The target was a nucleotidyltransferase domain-containing protein from Chloroflexota.

Target sequence: MTVGVREQTMETVHQDTRREHSETLRLDEVDLVAFLATQPDVIAAYLFGSLAEERATPRSDVDIAILFADASDPLAVGDRQLQLMGELERFADREVDVVVLNTAPPVLQHQVLRHGRLLYERNRRARVDFEVRAGQMYADLQPMRDFFRRALFQEIREGRFGGRR

Starting minibinder sequence: MSARAERRAQRRENRRIVHALLEALGRALGVSPEIVEEAQEDLELLRTTFALGPDASEDELIDLAIERMIKAAEAHA

The predicted pose of the binder on its target:
Amino acid sequence: MTVGVREQTMETVHQDTRREHSETLRLDEVDLVAFLATQPDVIAAYLFGSLAEERATPRSDVDIAILFADASDPLAVGDRQLQLMGELERFADREVDVVVLNTAPPVLQHQVLRHGRLLYERNRRARVDFEVRAGQMYADLQPMRDFFRRALFQEIREGRFGGRR
Amino acid sequence: MSARAERRAQRRENRRIVHALLEALGRALGVSPEIVEEAQEDLELLRTTFALGPDASEDELIDLAIERMIKAAEAHA
């Protein structure tokens, strides 16, 4: 079995796939990961949302969560978020949404870490430390979340959602 | 009618749903209207950095509303 046979088949598929766009989701993970490796402020990146859960439709976005080394300056982080959204789009056949994982709400951090897929890590210890802290914060909020959730569902069940009673 | 327009419309609807959930939660907990308004304002300020995508589930919207209310209540405690 020679490499030339596989190469010819792959080139043919790439040309045909290009002409059949929009119905097939395409994310060039190899080149995306290679790009992220050139970004020293990125500690880790995750694919999440419908694409990571294999339920994407033609209307779905590509959702990427980024863990930055330093997220203490909201303006700088916001600029980097927008820059990455623009740069990552060349690796996908649709819009890419970027979430700043450092400052995302705990429920969103939990969704990314539980249901997402790790694409890239520069620093395993920093990533694991973040995941542990995010999990602890999410768990610490569970008793209050449960109480608020019960109160909310009682309100909905009694027909007062929307404010008339 | 485009896919982009549909995604933007769904994000707006999801935001409306979270605002209504915050109002219901405020009534259920008996908190002041000022705390509910702060939670709603906080959600609007974060819309570009953490806005739930068009694929967000009902449970994710509910959990987001609860988290915003907890944050707002703690700021006033």
């Amino acid at each position: 079995m020679t490499v030339g046979v596989r190469e010819q088949t792959m080139e043919t598929v790439h040309q045909d796939t290009r002409r059949e766009h929009s119905e097939t989701l395409r994310l060039d993970e190899v080149d995306l990961v290679a790009f992220l490796a050139t970004q020293p402020d990125v500690i880790a990146a995750y694919l999440f949302g419908s694409l990571a859960e294999e339920r994407a439709t033609p209307r779905s976005d590509v959702d990427i969560a980024i863990l930055f080394a330093d997220a203490s300056d909201p303006l700088a982080v916001g600029d980097r978020q927008l820059q990455l959204m623009g740069e990552l789009e060349r690796f996908a056949d649709r819009e890419v949404d970027v979430v700043v994982l450092n400052t995302a709400p705990p429920v969103l951090q939990h969704q990314v870490l539980r249901h997402g897929r790790l694409l890239y890590e520069r620093n395993r210890r920093a990533r694991v430390d973040f995941e542990v802290r995010a999990g602890q914060m999410y768990a610490d909020l569970q008793p209050m979340r449960d109480f608020f959730r019960r109160a909310l569902f009682q309100e909905i069940r009694e027909g007062r959602f929307g404010g008339r009673r | 009618m485009s896919a982009r327009a549909e995604r933007r419309a769904q994000r707006r609807e999801n935001r409306r749903i979270v605002h209504a959930l915050l109002e219901a939660l405020g009534r259920a907990l008996g908190v002041s209207p000022e705390i509910v308004e702060e939670a709603q304002e906080d959600l609007e300020l974060l819309r570009t950095t953490f806005a739930l995508g068009p694929d967000a589930s009902e449970d994710e919207l509910i959990d987001l509303a609860i988290e915003r209310m907890i944050k707002a209540a703690e700021a006033h405690a």

All structures and binding effects here were computed rather than measured, and may be mistaken.

The first mutant combined D63S, E67Y and I70P, and predicted affinity decreased sharply. In the parent, binder Asp63 and Glu67 lay against target Val107 and formed salt bridges with target Arg149 and Arg145, respectively, while binder Ile70 rested on target Met144 and Phe148. The mutant could not be placed reliably. Losing two acids and putting proline in a helix were both plausible causes.

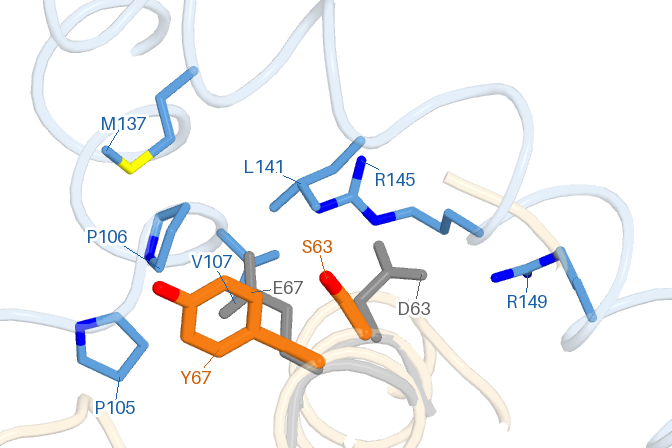
E67Y and D63S laid onto the parent's pose near target Val107, Arg145 and Arg149, with old side chains gray, new ones orange and target residues blue. These views use one predicted model apiece and draw its polar contacts as dashes; some don't hold up in repeat predictions, and the text doesn't count them.

With L25P and E60D, predicted binding was greatly reduced. Binder Leu25 had nestled against target Phe148 and Leu152, and binder Glu60 against target Gln111. No dependable complex emerged. Proline may have distorted the binder's first helix, though its effect could not be separated from that of the shorter acid.

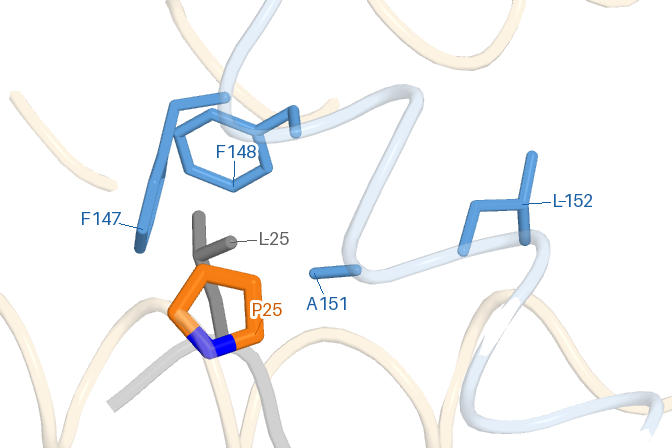
L25P beside target Phe147, Phe148, Ala151 and Leu152.

D63M alone came out far behind in the prediction. Methionine could in principle have kept the contact with target Val107, but could not replace the salt bridge to target Arg149. The binder's position became uncertain, suggesting that charge mattered more here than hydrophobic surface.

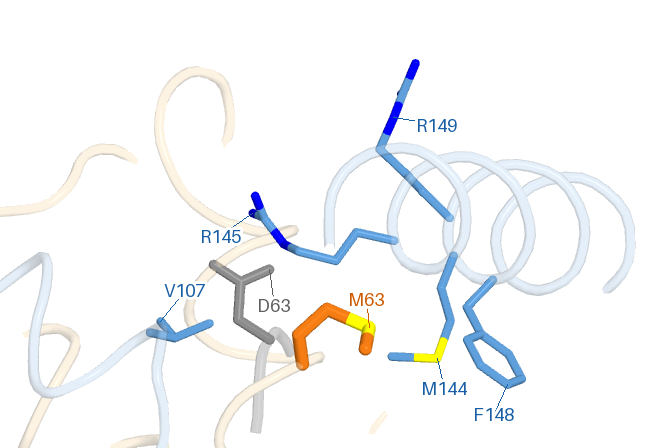
D63M near target Val107, Arg145 and Arg149.

Pairing E6Y with L25Y caused a steep decrease in predicted affinity. Binder Glu6 had formed a salt bridge with target Arg59, which tyrosine could not supply. At binder position 25, a larger ring with a polar tip may have fitted poorly against target Phe148 and Leu152. Without a reliable pose, neither explanation could be checked.

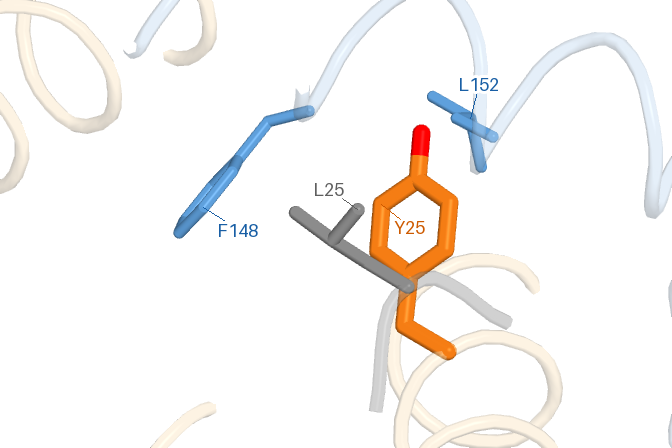
L25Y overlaid on the parent's pose, with target Phe148 and Leu152.

The D59F mutant fell far behind the parent in the prediction. Binder Asp59 had been a second acidic partner of target Arg149, alongside binder Asp63. With phenylalanine there, no convincing arrangement was found, which suggested that this arginine was best met by both carboxylates.

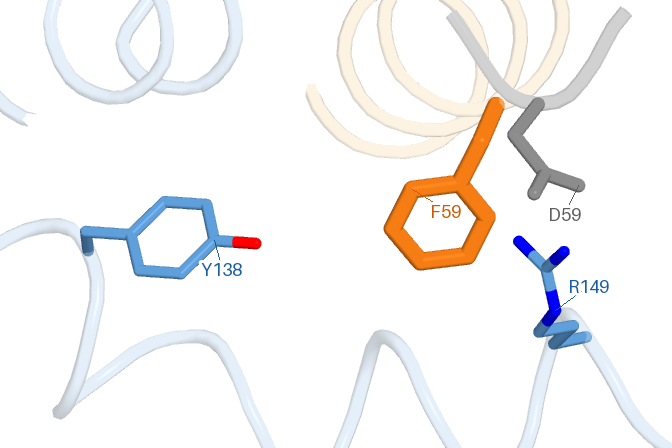
D59F laid onto the parent's pose near target Tyr138 and Arg149.

D63E increased predicted affinity, and this mutant became the parent. Like the aspartate, binder Glu63 touched target Val107 and paired with target Arg149. Elsewhere, binder Phe50 gained contacts with the target's Phe48 and Asp63, and binder Glu67 settled against target Arg145, while the backbone hydrogen bond from binder Thr48 to target Gln81 disappeared. The extra methylene probably let the binder sit differently while keeping the charge pair.

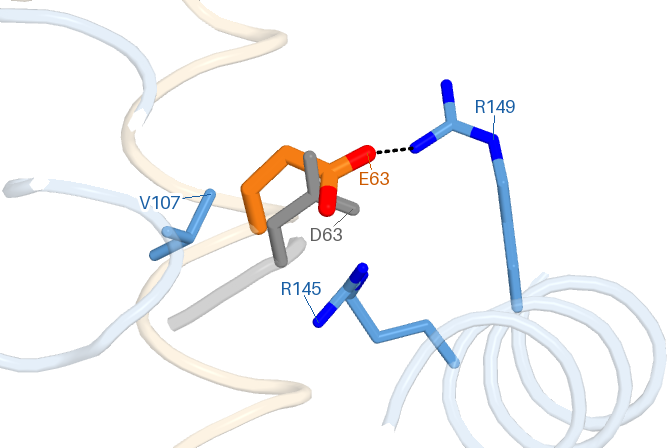
D63E with target Val107, Arg145 and Arg149.

On this new parent, L29F strongly reduced predicted binding. The ring kept the leucine's contacts with target Phe147 and Phe148 and also reached target Ala151. Binder Glu60 and Leu64 picked up target Gln111 and Pro105, respectively, but binder Met69 left target Phe148. These mixed changes did not explain so large a decline.

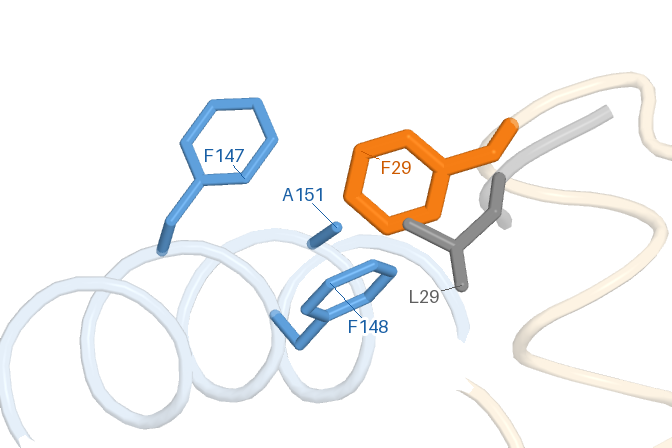
L29F beside target Phe147, Phe148 and Ala151.

Predicted affinity decreased with A20F. Binder Ala20 had no persistent target contact in the parent, whereas phenylalanine reached Arg160 and Phe161 near the target's C-terminus. Contact with a possibly mobile chain end may have been worth too little to offset the cost of accommodating the ring.

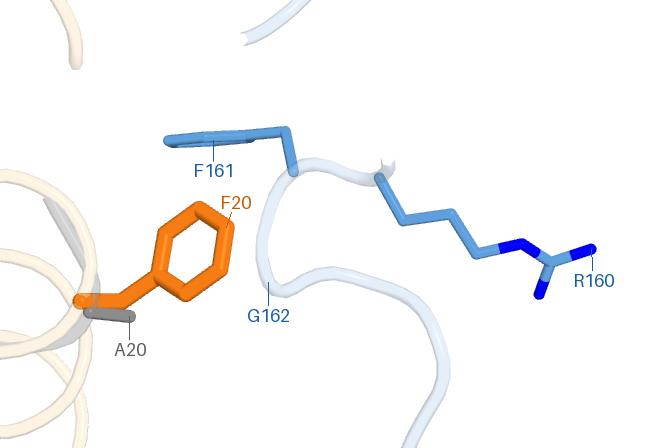
A20F near target Arg160, Phe161 and Gly162.

A mutant carrying R11L, A24S and E63R came out far behind in the prediction. It gave up the salt bridges from binder Arg11 to target Asp61 and from binder Glu63 to target Arg149; binder Ala24 had only grazed target Leu152 and Glu155. No trustworthy pose remained. Repulsion between the new arginine and the target's arginines was a likely contributor, but was not isolated.

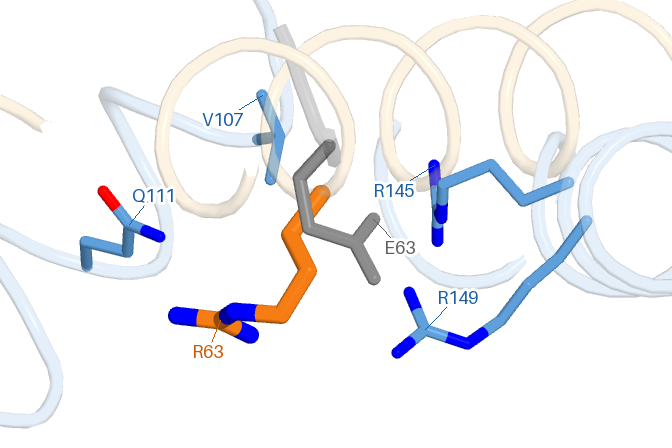
E63R overlaid on the parent's pose among target Val107, Gln111, Arg145 and Arg149.

When L29F was combined with E63Q, predicted binding was severely reduced, and the binder had no well-defined placement. Glutamine resembled binder Glu63 in size but lacked the charge that complemented target Arg149. This fitted a need for an acid at that position, although L29F had already been costly by itself.

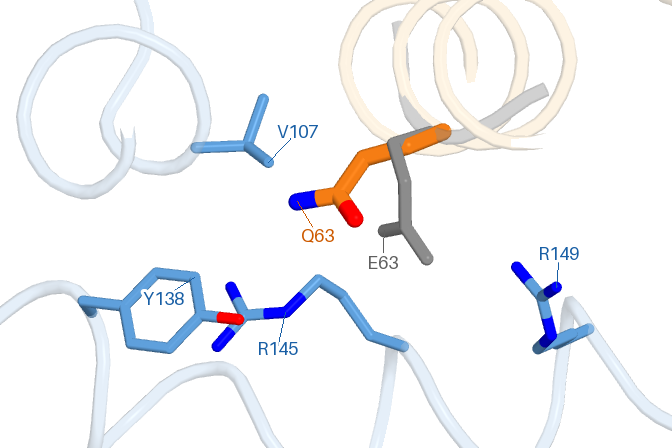
E63Q laid onto the parent's pose near target Val107, Tyr138, Arg145 and Arg149.

Together, R47E, E60R and I62M produced a large decrease in predicted affinity. Binder Arg47 had hydrogen-bonded to target Gln81 and leaned on target Leu82, whereas glutamate made no lasting contact. Binder Glu60 had been close to the like-charged target Glu53, and its replacement only brushed target Gln111. Binder Met62 kept the isoleucine's contact with target Phe153 and added target Leu152, but the bridge from binder Asp59 to target Arg149 was lost. The polar losses may have outweighed the added packing.

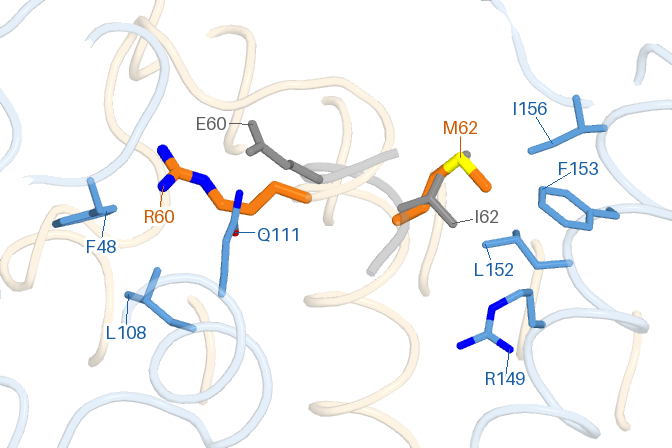
I62M and E60R with target Gln111, Arg149, Leu152 and Phe153.

The combination of L29F, T49V and A73R improved predicted binding and was carried forward. Binder Phe29 again met target Phe147, Phe148 and Ala151. Binder Val49 lost the threonine's faint contact with target Val99, while binder Arg73 reached target Phe148, which alanine had not. Binder Thr48 gained target Pro105, among other shifts, and the bridges from binder Arg4 and Arg7 to target Glu95 disappeared. Since L29F alone had fared badly on the same parent, one or both companion edits evidently made the difference, perhaps through the long arginine side chain covering the target's aromatic ring.

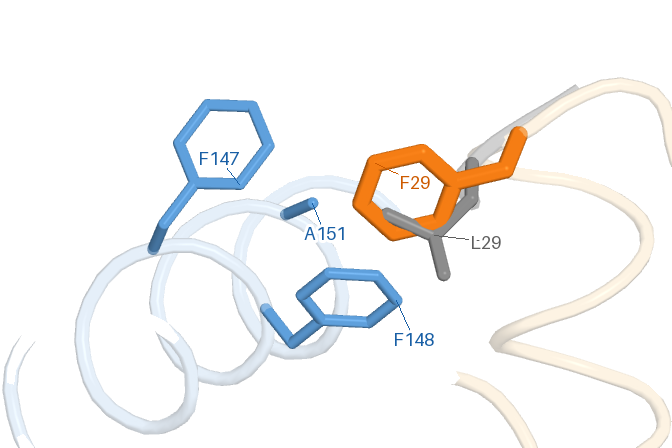
L29F in the triple mutant, beside target Phe147, Phe148 and Ala151.

A28P with L52I left the mutant far behind its new parent in the prediction. Binder Ala28 had sat against target Ala151, and binder Leu52 against target Leu108. The complex could no longer be modelled with confidence. Both edits lay in helices, where proline removes a backbone hydrogen bond and the beta-branched isoleucine fits less easily than leucine, so either could have contributed.

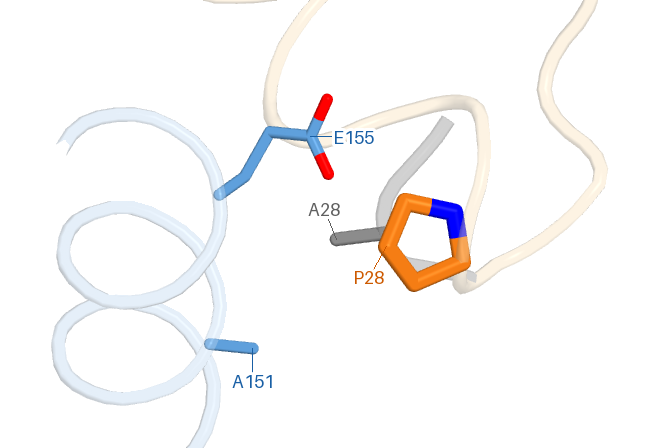
A28P overlaid on the parent's pose near target Ala151 and Glu155.

The single edit I70M sharply decreased predicted affinity. Binder Ile70 had fitted against target Met144 and Phe148, and the mutant yielded no reliable pose. Because methionine is also hydrophobic, the site appeared to depend on shape, favoring a compact, branched side chain over a longer, flexible one.

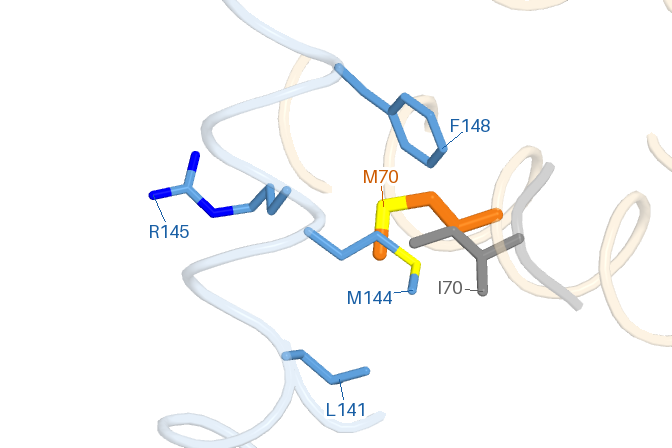
I70M among target Leu141, Met144, Arg145 and Phe148.

For R7Q with A24K, predicted binding was much reduced. Binder Arg7 had formed a salt bridge with target Asp61 and a hydrogen bond to the backbone of target Arg59, and glutamine could not preserve the charge pair. Lysine at binder position 24 might have paired with target Glu155, but might also have crowded target Leu152. The mutant's placement was too uncertain to tell.

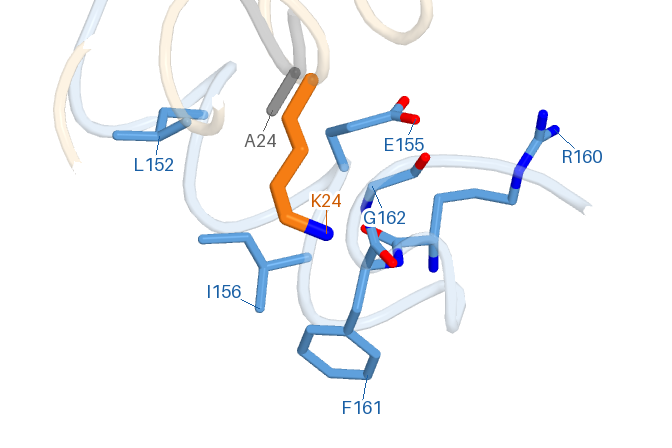
A24K laid onto the parent's pose near target Leu152, Glu155 and Phe161.

Introducing A24P and A28P brought a steep fall in predicted affinity. These binder alanines had faced the target helix bearing Ala151, Leu152 and Glu155. Two prolines a turn apart probably disrupted the binder's first helix, and no credible complex was obtained.

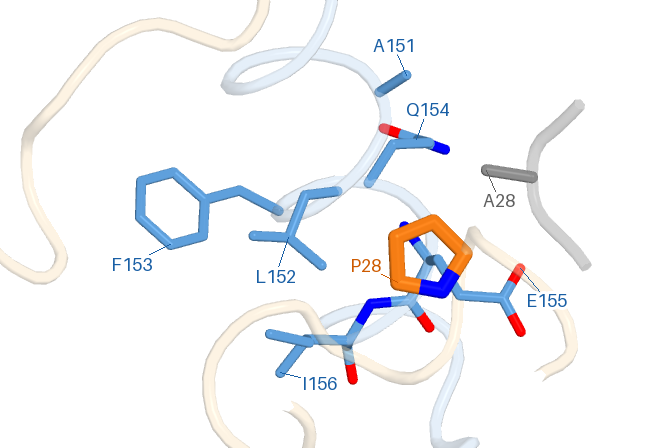
A28P overlaid on the parent's pose beside target Ala151, Leu152 and Glu155.

The mutant with T48Y and E67W came out ahead in the prediction, and both edits were kept. Binder Tyr48 retained the threonine's contacts with target Pro105 and Leu108 and added target Ala104. Binder Trp67 lay against target Pro105 and Pro106, giving up the glutamate's salt bridge to target Arg145 and its hydrogen bond to the backbone of target Val107. Aromatic faces stack well on proline rings, which may have repaid those losses, although neither edit was tested alone.

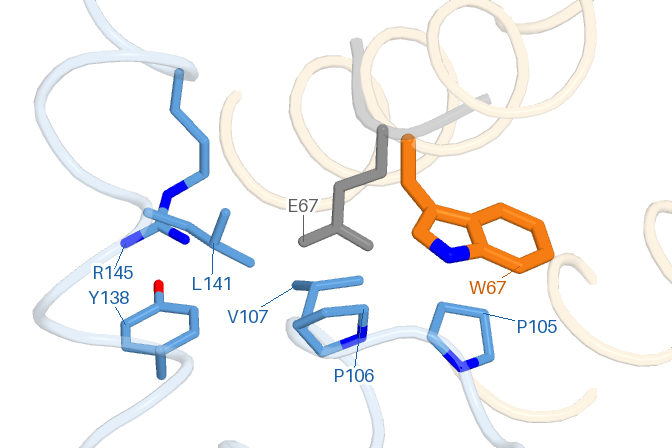
E67W near target Pro105, Pro106, Val107 and Arg145.

That mutant was the best design overall and stood far ahead of the start in the prediction. It carried L29F, T48Y, T49V, D63E, E67W and A73R.

Final sequence: MSARAERRAQRRENRRIVHALLEALGRAFGVSPEIVEEAQEDLELLRYVFALGPDASEDELIELAIWRMIKAREAHA

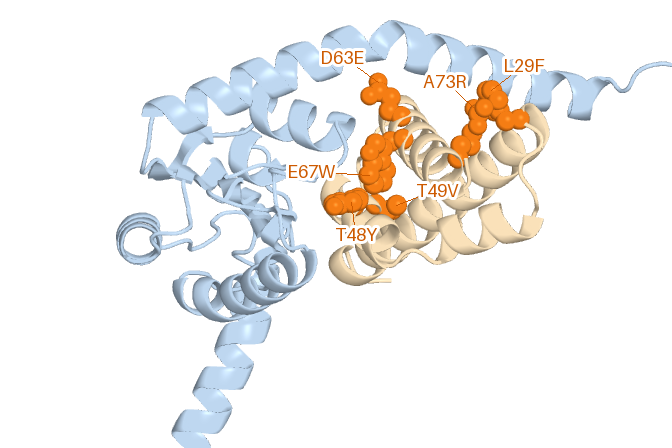
The whole final complex, with the target pale blue, the binder pale orange and side chains that differ from the start as orange spheres.

The predictions favored a binder that met target Arg149 with acids at positions 59 and 63. Glutamate was preferred at 63, where in the final complex it also hydrogen-bonded to target Tyr138. Around target Pro105 and Pro106, they favored the aromatic pair of binder Tyr48 and Trp67. Further salt bridges joined binder Arg11 to target Asp61 and binder Arg27 to target Glu155.

Along the target helix from Phe147 to Phe153, the favored surface was hydrophobic and closely fitted: binder leucines at 21 and 25, a small alanine at 28, and isoleucines at 62, 66 and 70. Phenylalanine at binder position 29 came out ahead only in company with Val49 and Arg73. The predictions argued against removing either acid facing target Arg149, putting proline in the binder's contact helices, exchanging binder Ile70 for methionine, or adding a bulky ring at binder position 20, even though it touched more of the target.